Single and paired edits in a minibinder against TrmO

The target is tRNA (N6-threonylcarbamoyladenosine(37)-N6)-methyltransferase TrmO from Rhodobacterales.

Target sequence, possibly a single domain: MLDKPLKDSEIATDIAVPRDATLGFVGHVETPWTRREDCPKQGRHDGPDCAIVLTPPWDAALAGIERFETLEVYLWFHLARRDLLVIDPSHGGGPRGVFALRSPVRPNPIAVSTVKLVARQGNRLIVRGLEAVNGTPLIDLKPGRCPRS

Starting binder sequence: MSQEEAARRLAEILREVLGEDAYQKFRAILQAPPYDPGRISFWDIANAYYGPMKRGNEEAKRRFAEELAKLLGLDPNDEEVIEKIIEAVEEFLR

A model of the two together, with the target as the first chain:
């Protein structure tokens, strides 16, 4: 919520985040959730099929991706507020700095999900394990760090 | 107030200060598919600047106005345009 009041333990800055560099979004995700509150708190590999859609020409960078069972997906949570430094999560544990949390509420709202790669259909990857709102921009993909030794 | 309600309210204020053409362009951005670059860009700049603007950061208001002017196809160096967008922001925040 845009105007949700801060808890007493939370800290916001009145300094706008620096925009020292620009990101190029190379795609987006397709998920069944249209609002943040509808998203699962944590992606599940037994959850719904979602898609990662690569924007040409960046789909050419998918060459060889099918050999991996899991991927790390780097998303830009463009709908998250970016002015909070300390938040107090509703499920407990007390107030913490945003860098001590995995919350998308942070100065640069980068989210990282490890997803199961189900299939590739051209410029689309079918995956399980996303927790993002439909249309969330894609920053990057990397092979998963699944411990297979 | 939800982000969608807030954006619609800002759209109405922009109509009053910048006119119908700017209003229609902004509404088109808001109604675009979720992955549309203009829609993504609007929410990116809105979430970068809203908190600081609400807390009185005048530089944040100017930078938001410059970015919004670009999105609306207006000249971000036109002081009259920038002043009108800042006026709309201040009305929205009131």
């Amino acid at each position: 919520m845009l105007d949700k009041p801060l808890k007493d333990s939370e800290i916001a800055t009145d300094i706008a985040v620096p925009r020292d560099a620009t990101l190029g979004f190379v795609g987006h995700v397709e998920t069944p959730w249209t609002r943040r509150e509808d998203c699962p708190k944590q992606g599940r590999h037994d959850g719904p099929d979602c898609a990662i859609v690569l924007t040409p020409p960046w789909d050419a960078a998918l060459a060889g991706i099918e050999r991996f069972e899991t991927l790390e997906v780097y998303l830009w949570f463009h709908l998250a507020r970016r002015d909070l430094l300390v938040i107090d999560p509703s499920h407990g544990g007390g107030p913490r700095g945003v860098f001590a949390l995995r919350s998308p509420v942070r100065p640069n709202p980068i989210a990282v999900s490890t997803v199961k790669l189900v299939a590739r259909q051209g410029n689309r990857l079918i995956v399980r394990g996303l927790e993002a709102v439909n249309g969330t921009p894609l920053i990057d993909l990397k092979p998963g760090r699944c411990p297979r030794s | 107030m939800s982000q969608e309600e807030a954006a619609r309210r800002l759209a109405e204020i922009l109509r009053e200060v910048l006119g119908e053409d700017a209003y229609q362009k902004f509404r088109a951005i808001l109604q675009a598919p979720p992955y549309d670059p203009g829609r993504i860009s609007f929410w990116d700049i809105a979430n970068a600047y809203y908190g600081p603007m609400k807390r009185g950061n005048e530089e944040a208001k100017r930078r938001f106005a410059e970015e919004l002017a670009k999105l609306l196809g207006l000249d971000p160096n036109d002081e009259e345009v920038i002043e009108k967008i800042i006026e709309a922001v201040e009305e929205f925040l009131r």

All structures and binding effects described here are computed, and experiments would be needed to confirm them.

(1) The first variant changes binder Tyr50 to Phe in helix 3, where the tyrosine rests against target Leu2. The predicted effect on binding, judged against the starting design, is neutral, and that design remains the current lead. Phe50 keeps the Leu2 contact while some contacts elsewhere shift, suggesting that the ring is sufficient in this setting.

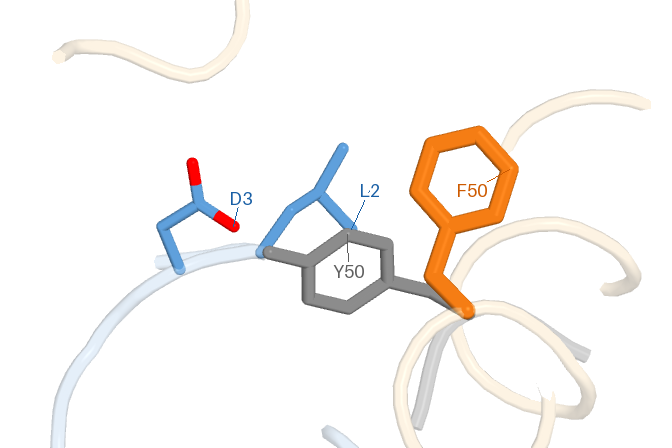
Binder Tyr50 to Phe, with the old side chain in gray, the new one in orange, and target Leu2 and Asp3 in blue. Here and below, any dashes link polar atoms that lie close in one sampled model; the text goes by what most predictions agree on, which may be fewer bonds.

(2) The edit Gln3 to Arg, in helix 1, replaces a residue that hydrogen bonds to the backbone of target Leu79. Predicted affinity turns out lower, and the edit is set aside. The variant cannot be placed reliably on the target, so its contacts offer no explanation.

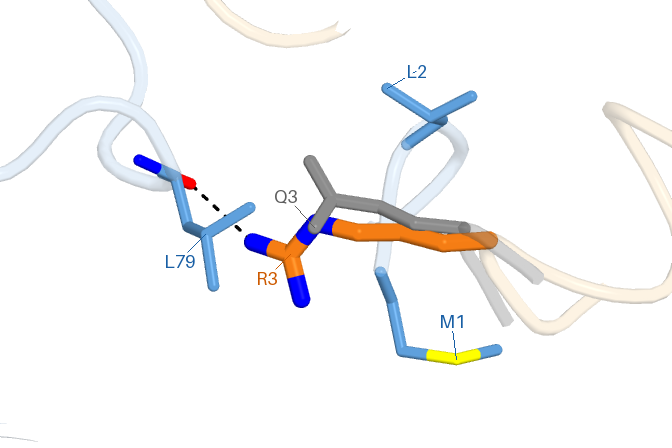
Binder Gln3 to Arg, with target Met1, Leu2 and Leu79.

(3) Pro34 to Asp alters a binder loop residue that only grazes target Asn134 and Gly135. As modelled, the edit is a loss for binding, and proline stays. No dependable bound arrangement emerges. Proline restricts the backbone, so its removal may loosen the loop.

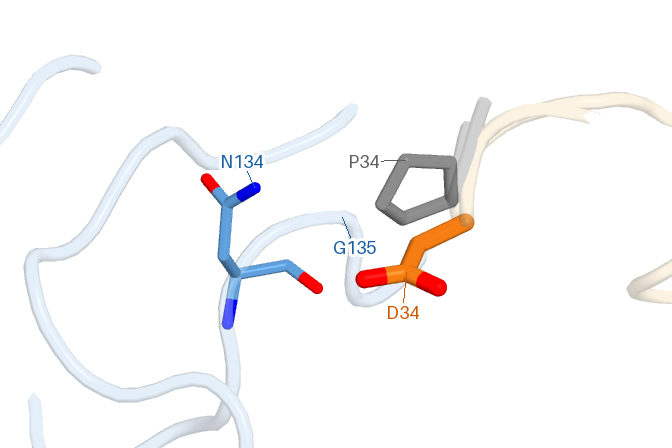
Binder Pro34 to Asp, with target Asn134 and Gly135.

(4) Asn47 to Phe changes a helix 3 residue that hydrogen bonds to the backbone of target His78 and lies against target Leu79 and Ala80. The computed interaction gains strength over the current lead, and the edit is carried forward. Phe47 still meets Leu79 and Ala80 and also reaches target Leu2. The His78 bond disappears, as does the bond from binder Gln3 to target Leu79. Covering this nonpolar patch with a ring probably outweighs those losses.

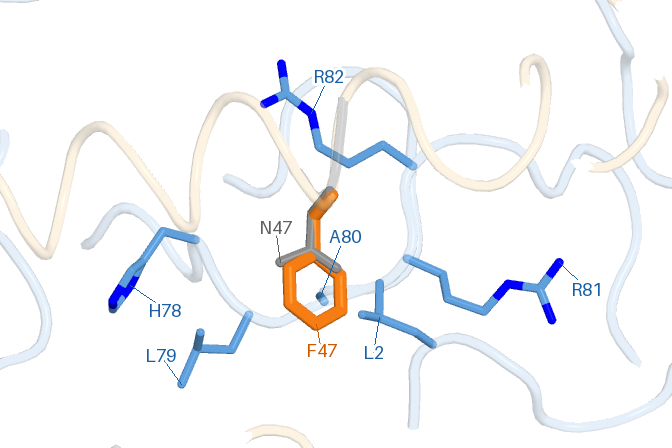
Binder Asn47 to Phe, with target Leu2 and His78 through Arg82.

(5) Arg55 to His is made in helix 3. The arginine forms a salt bridge with target Asp83, hydrogen bonds to the target backbone at Thr13 and touches Asp14, although it sits near the like charge of target Arg81. The predicted interaction suffers severely, and the current lead is kept. The variant has no reliable placement. Histidine, shorter and mostly uncharged, probably cannot link these target loops as arginine does.

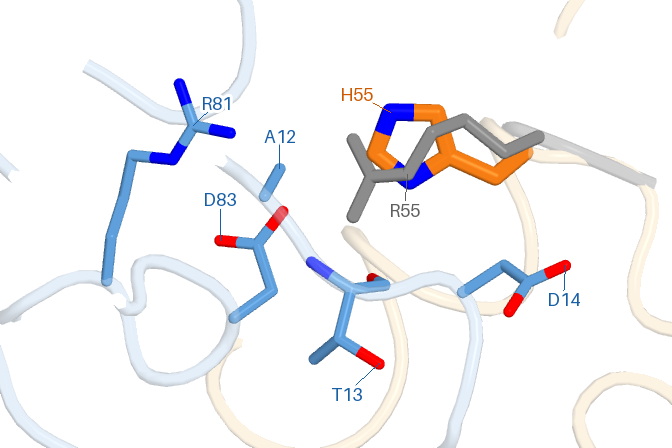
Binder Arg55 to His, overlaid on the earlier design's pose, with target Thr13, Asp14, Arg81 and Asp83.

(6) Tyr35 to Phe removes the hydroxyl from a binder loop residue lying against target His28. The computed effect on binding is neutral, and tyrosine is retained. Phe35 makes the same contact, which therefore seems to depend on the ring and not the hydroxyl.

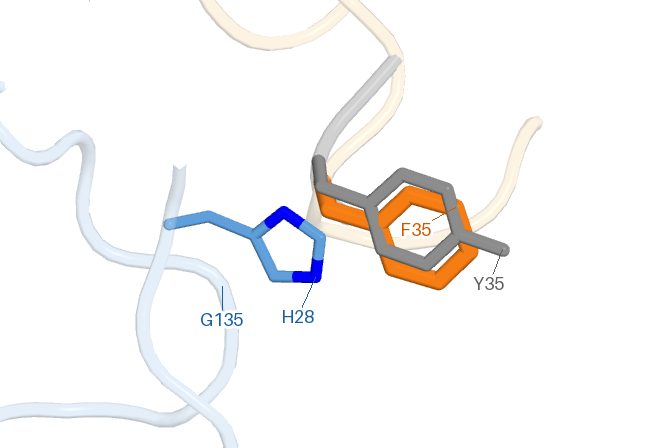
Binder Tyr35 to Phe, with target His28 and Gly135.

(7) Asn57 to Val falls in the loop after helix 3, where the asparagine hydrogen bonds to the backbone of target Asp14. Predicted affinity turns out much lower, and the edit is dropped. The bound geometry is uncertain, but valine has no polar side-chain group for such a bond, and its branched shape may suit the loop poorly.

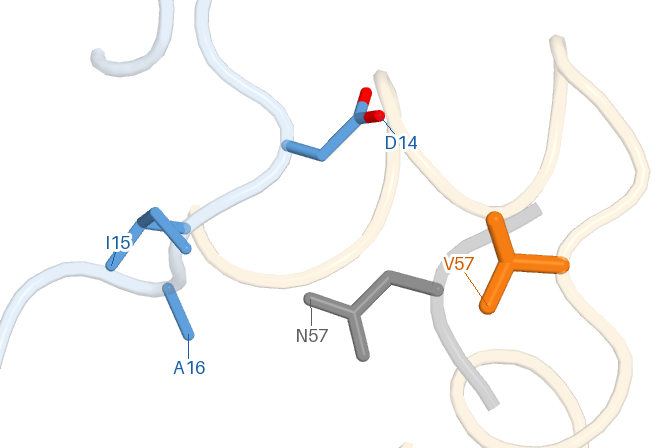
Binder Asn57 to Val, with target Asp14, Ile15 and Ala16.

(8) This variant combines Gln3 to Arg in helix 1 with Ala48 to Ser in helix 3. In the current lead, Gln3 only brushes target Leu79, and Ala48 makes marginal contact with target Ala16, Val17, Arg19 and Arg82. The modelled interaction gains strength, and both edits are carried forward. Arg3 settles against Leu79, while Ser48 hydrogen bonds to Arg19 and Arg82. A small hydroxyl plausibly suits the space beside these arginines. Gln3 to Arg was unfavorable alone, but that test preceded Phe47 and serine is not tested separately, so neither edit can take sole credit.

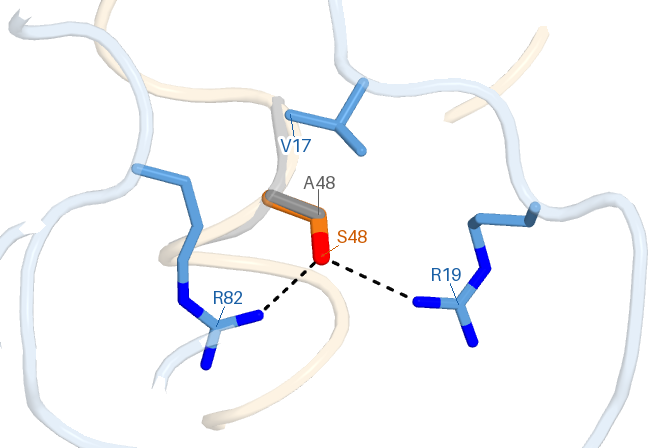
Binder Ala48 to Ser, with target Val17, Arg19 and Arg82.

(9) Gly51 to Tyr adds a large side chain at a helix 3 position that scarcely reaches target Asp83. By prediction, this is a gain for binding, and the variant becomes the current lead. Tyr51 lies against target Leu2, Arg81 and Asp83 and hydrogen bonds to the Leu2 backbone. Binder Arg3 now also touches Leu2. The ring probably fills vacant space between the target's N-terminus and the loop bearing Arg81, and replacing glycine may also steady the helix.

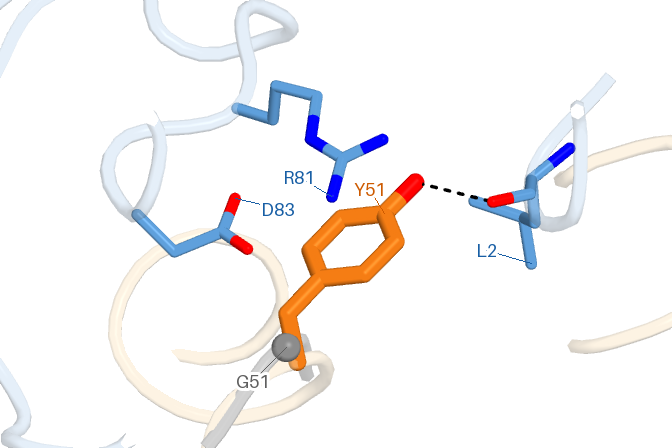
Binder Gly51 to Tyr, with target Leu2, Arg81 and Asp83.

(10) Asp44 to Asn and Tyr49 to Ile are made together in helix 3. Asp44 forms salt bridges with target Arg19 and Arg82 and hydrogen bonds to target Trp76, while Tyr49 rests on target Ala16 and Arg19. The computed interaction suffers greatly, and neither edit is kept. No trustworthy placement is obtained. Loss of the negative charge, loss of the broad ring, or both could be responsible.

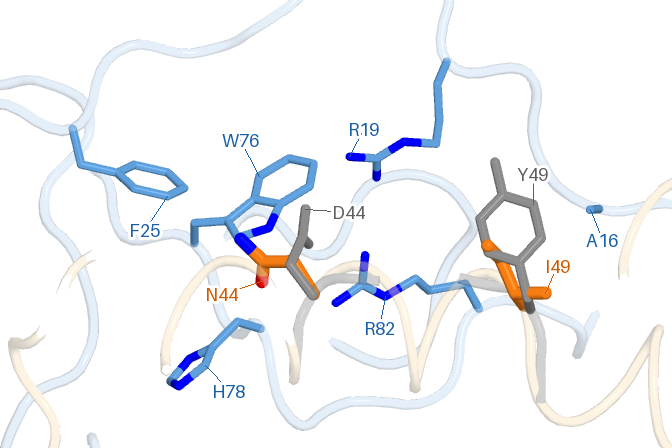
Binder Asp44 to Asn and Tyr49 to Ile, overlaid on the earlier design's pose, with target Ala16, Arg19, Trp76 and Arg82.

(11) Asp44 to Thr is paired with Lys54 to Gln, also in helix 3. Asp44 engages target Arg19, Trp76 and Arg82, and Lys54 forms a salt bridge with target Asp3. The predicted effect on binding is a large reduction, so the current lead stands. Thr44 touches and hydrogen bonds to Trp76 but cannot form the salt bridges, and Gln54 has no persistent partner. Other contacts rearrange, with binder Met1 and Phe47 losing their hold on target Leu2. The missing charge pairs are a likely cause, though the two edits cannot be separated.

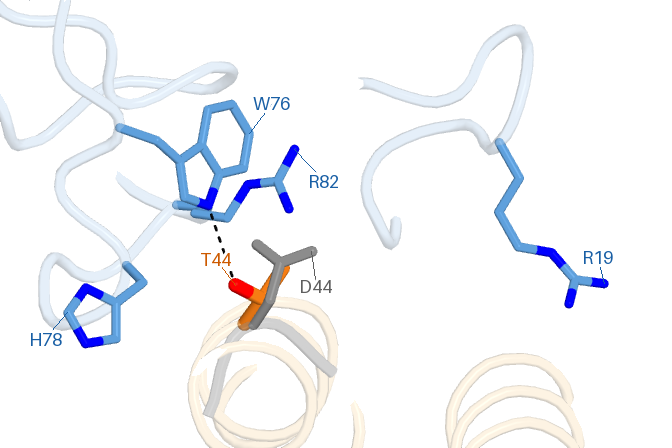
Binder Asp44 to Thr, with target Arg19, Trp76, His78 and Arg82.

(12) Tyr51 to Gln replaces the helix 3 ring that contacts target Leu2, Arg81 and Asp83 and bonds to the Leu2 backbone. Computed affinity turns out lower, and tyrosine stays. Gln51 preserves the hydrogen bond and the Arg81 and Asp83 contacts but no longer nestles against Leu2, whose backbone bond to binder Met1 is also lost. This suggests that the ring's nonpolar surface contributes something the hydrogen bond alone does not supply.

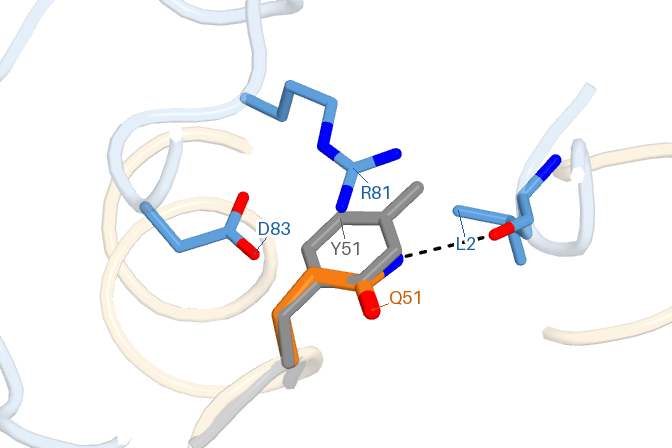
Binder Tyr51 to Gln, with target Leu2, Arg81 and Asp83.

(13) Ser48 to Thr and Tyr50 to Lys are combined in helix 3. Ser48 hydrogen bonds to target Arg19 and Arg82, while Tyr50 touches target Leu2 and, in the current lead, also hydrogen bonds to target Asp3. As modelled, the pair is a large loss for binding and is discarded. Thr48 keeps the arginine bonds and presses against Arg19, and Lys50 forms a salt bridge with Asp3. However, target Leu2 loses its contacts with binder positions 47 and 50 and its hydrogen bonds to binder Met1 and Tyr51. The new charge pair apparently cannot offset this disruption, although a cost from the bulkier threonine is not excluded.

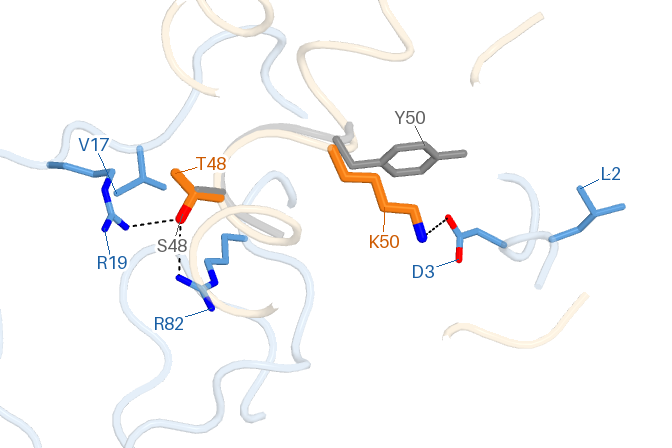
Binder Ser48 to Thr and Tyr50 to Lys, with target Leu2, Asp3, Arg19 and Arg82.

(14) Tyr50 to Ile accompanies Arg55 to Ala in helix 3. The tyrosine contacts target Leu2 and Asp3, and the arginine engages target Thr13, Asp14 and Asp83. The predicted interaction loses much of its strength against the current lead, which is retained. The complex is too uncertain for contacts to be assigned. Alanine cannot reproduce the arginine's reach or charge, consistent with the histidine result, but removing the Tyr50 ring may also matter.

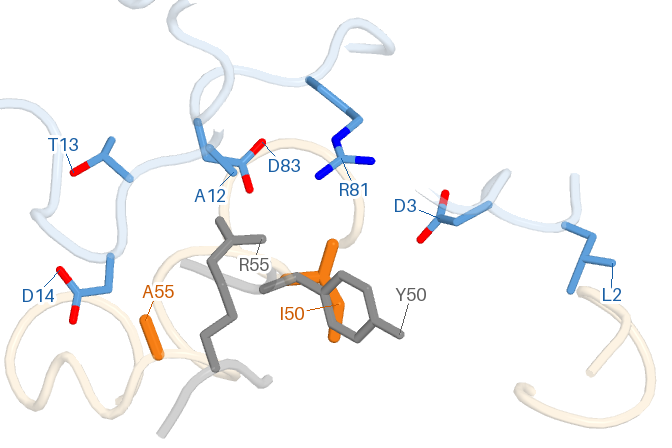
Binder Arg55 to Ala and Tyr50 to Ile, with target Leu2, Asp3, Thr13, Asp14 and Asp83.

(15) Asp44 to Gln and Arg55 to Met replace two charged helix 3 residues, the first paired with target Arg19 and Arg82 and the second with target Asp83. The modelled interaction suffers heavily, and both edits are dropped. Gln44 touches target Phe25 and Trp76 and keeps the Trp76 hydrogen bond, while Met55 lies along target Ala12, Thr13 and Asp14. The salt bridges at both positions vanish. Target Arg19 also loses its links to binder Ser48 and Tyr49, and binder Arg3 leaves target Leu2. Neutral side chains appear able to occupy these sites without making up for the lost charges.

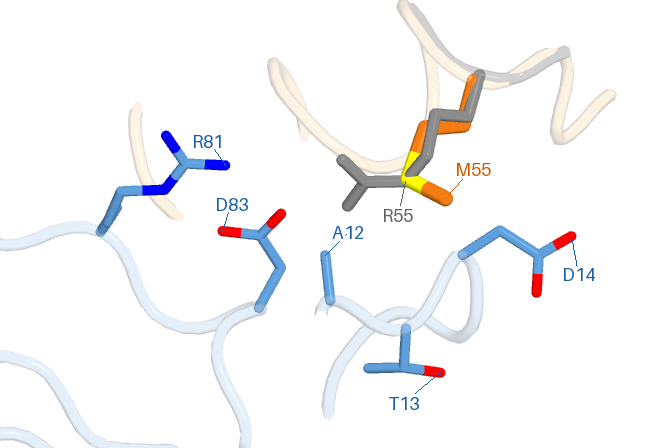
Binder Arg55 to Met, with target Ala12, Thr13, Asp14, Arg81 and Asp83.

(16) Arg27 to Asn changes a helix 2 residue that has no lasting contact with the target. The predicted effect on binding is neutral, and the current lead is unchanged. Asn27 likewise finds no partner, probably because the position lies outside the interface.

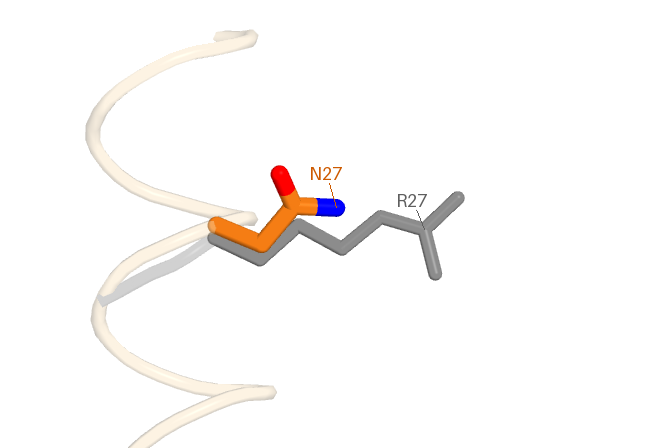
Binder Arg27 to Asn, with no target residue near enough to be drawn.

The best design overall is variant 9, which carries Gln3 to Arg, Asn47 to Phe, Ala48 to Ser and Gly51 to Tyr. It is predicted to bind far better than the starting design, and its interface is modelled with confidence.

Final binder sequence: MSREEAARRLAEILREVLGEDAYQKFRAILQAPPYDPGRISFWDIAFSYYYPMKRGNEEAKRRFAEELAKLLGLDPNDEEVIEKIIEAVEEFLR

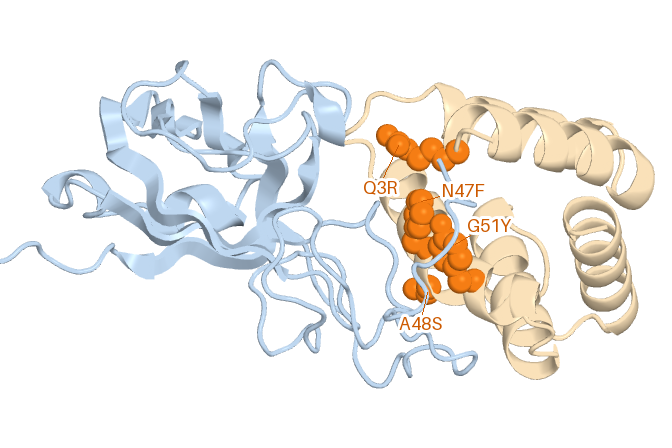
The whole final complex, with the target in pale blue, the binder in pale orange and the side chains that differ from the start as orange spheres.

The predictions favor a binder whose helix 3 combines aromatic surface with matched charges. Rings at binder positions 47, 50 and 51 gather around target Leu2, with Phe47 also covering target Leu79 and Ala80. Target Arg19 and Arg82 are best met by an acidic residue at binder position 44 and a small hydroxyl at 48, the latter favored together with binder Arg3. On the acidic parts of the target, the favored binder has Arg55 reaching Asp83, Asn57 bonding to the Asp14 backbone and Lys54 pairing with Asp3. The evidence for positions 44, 48 and 54 comes only from paired edits.

The predictions tolerate removal of the hydroxyl at binder position 35, and at 50 in the starting design, as well as asparagine at 27. They disfavor variants that neutralize Asp44 or Arg55, put valine at 57 or aspartate at 34, or trade the rings around target Leu2 for flexible polar side chains, even when those side chains make a hydrogen bond or salt bridge of their own.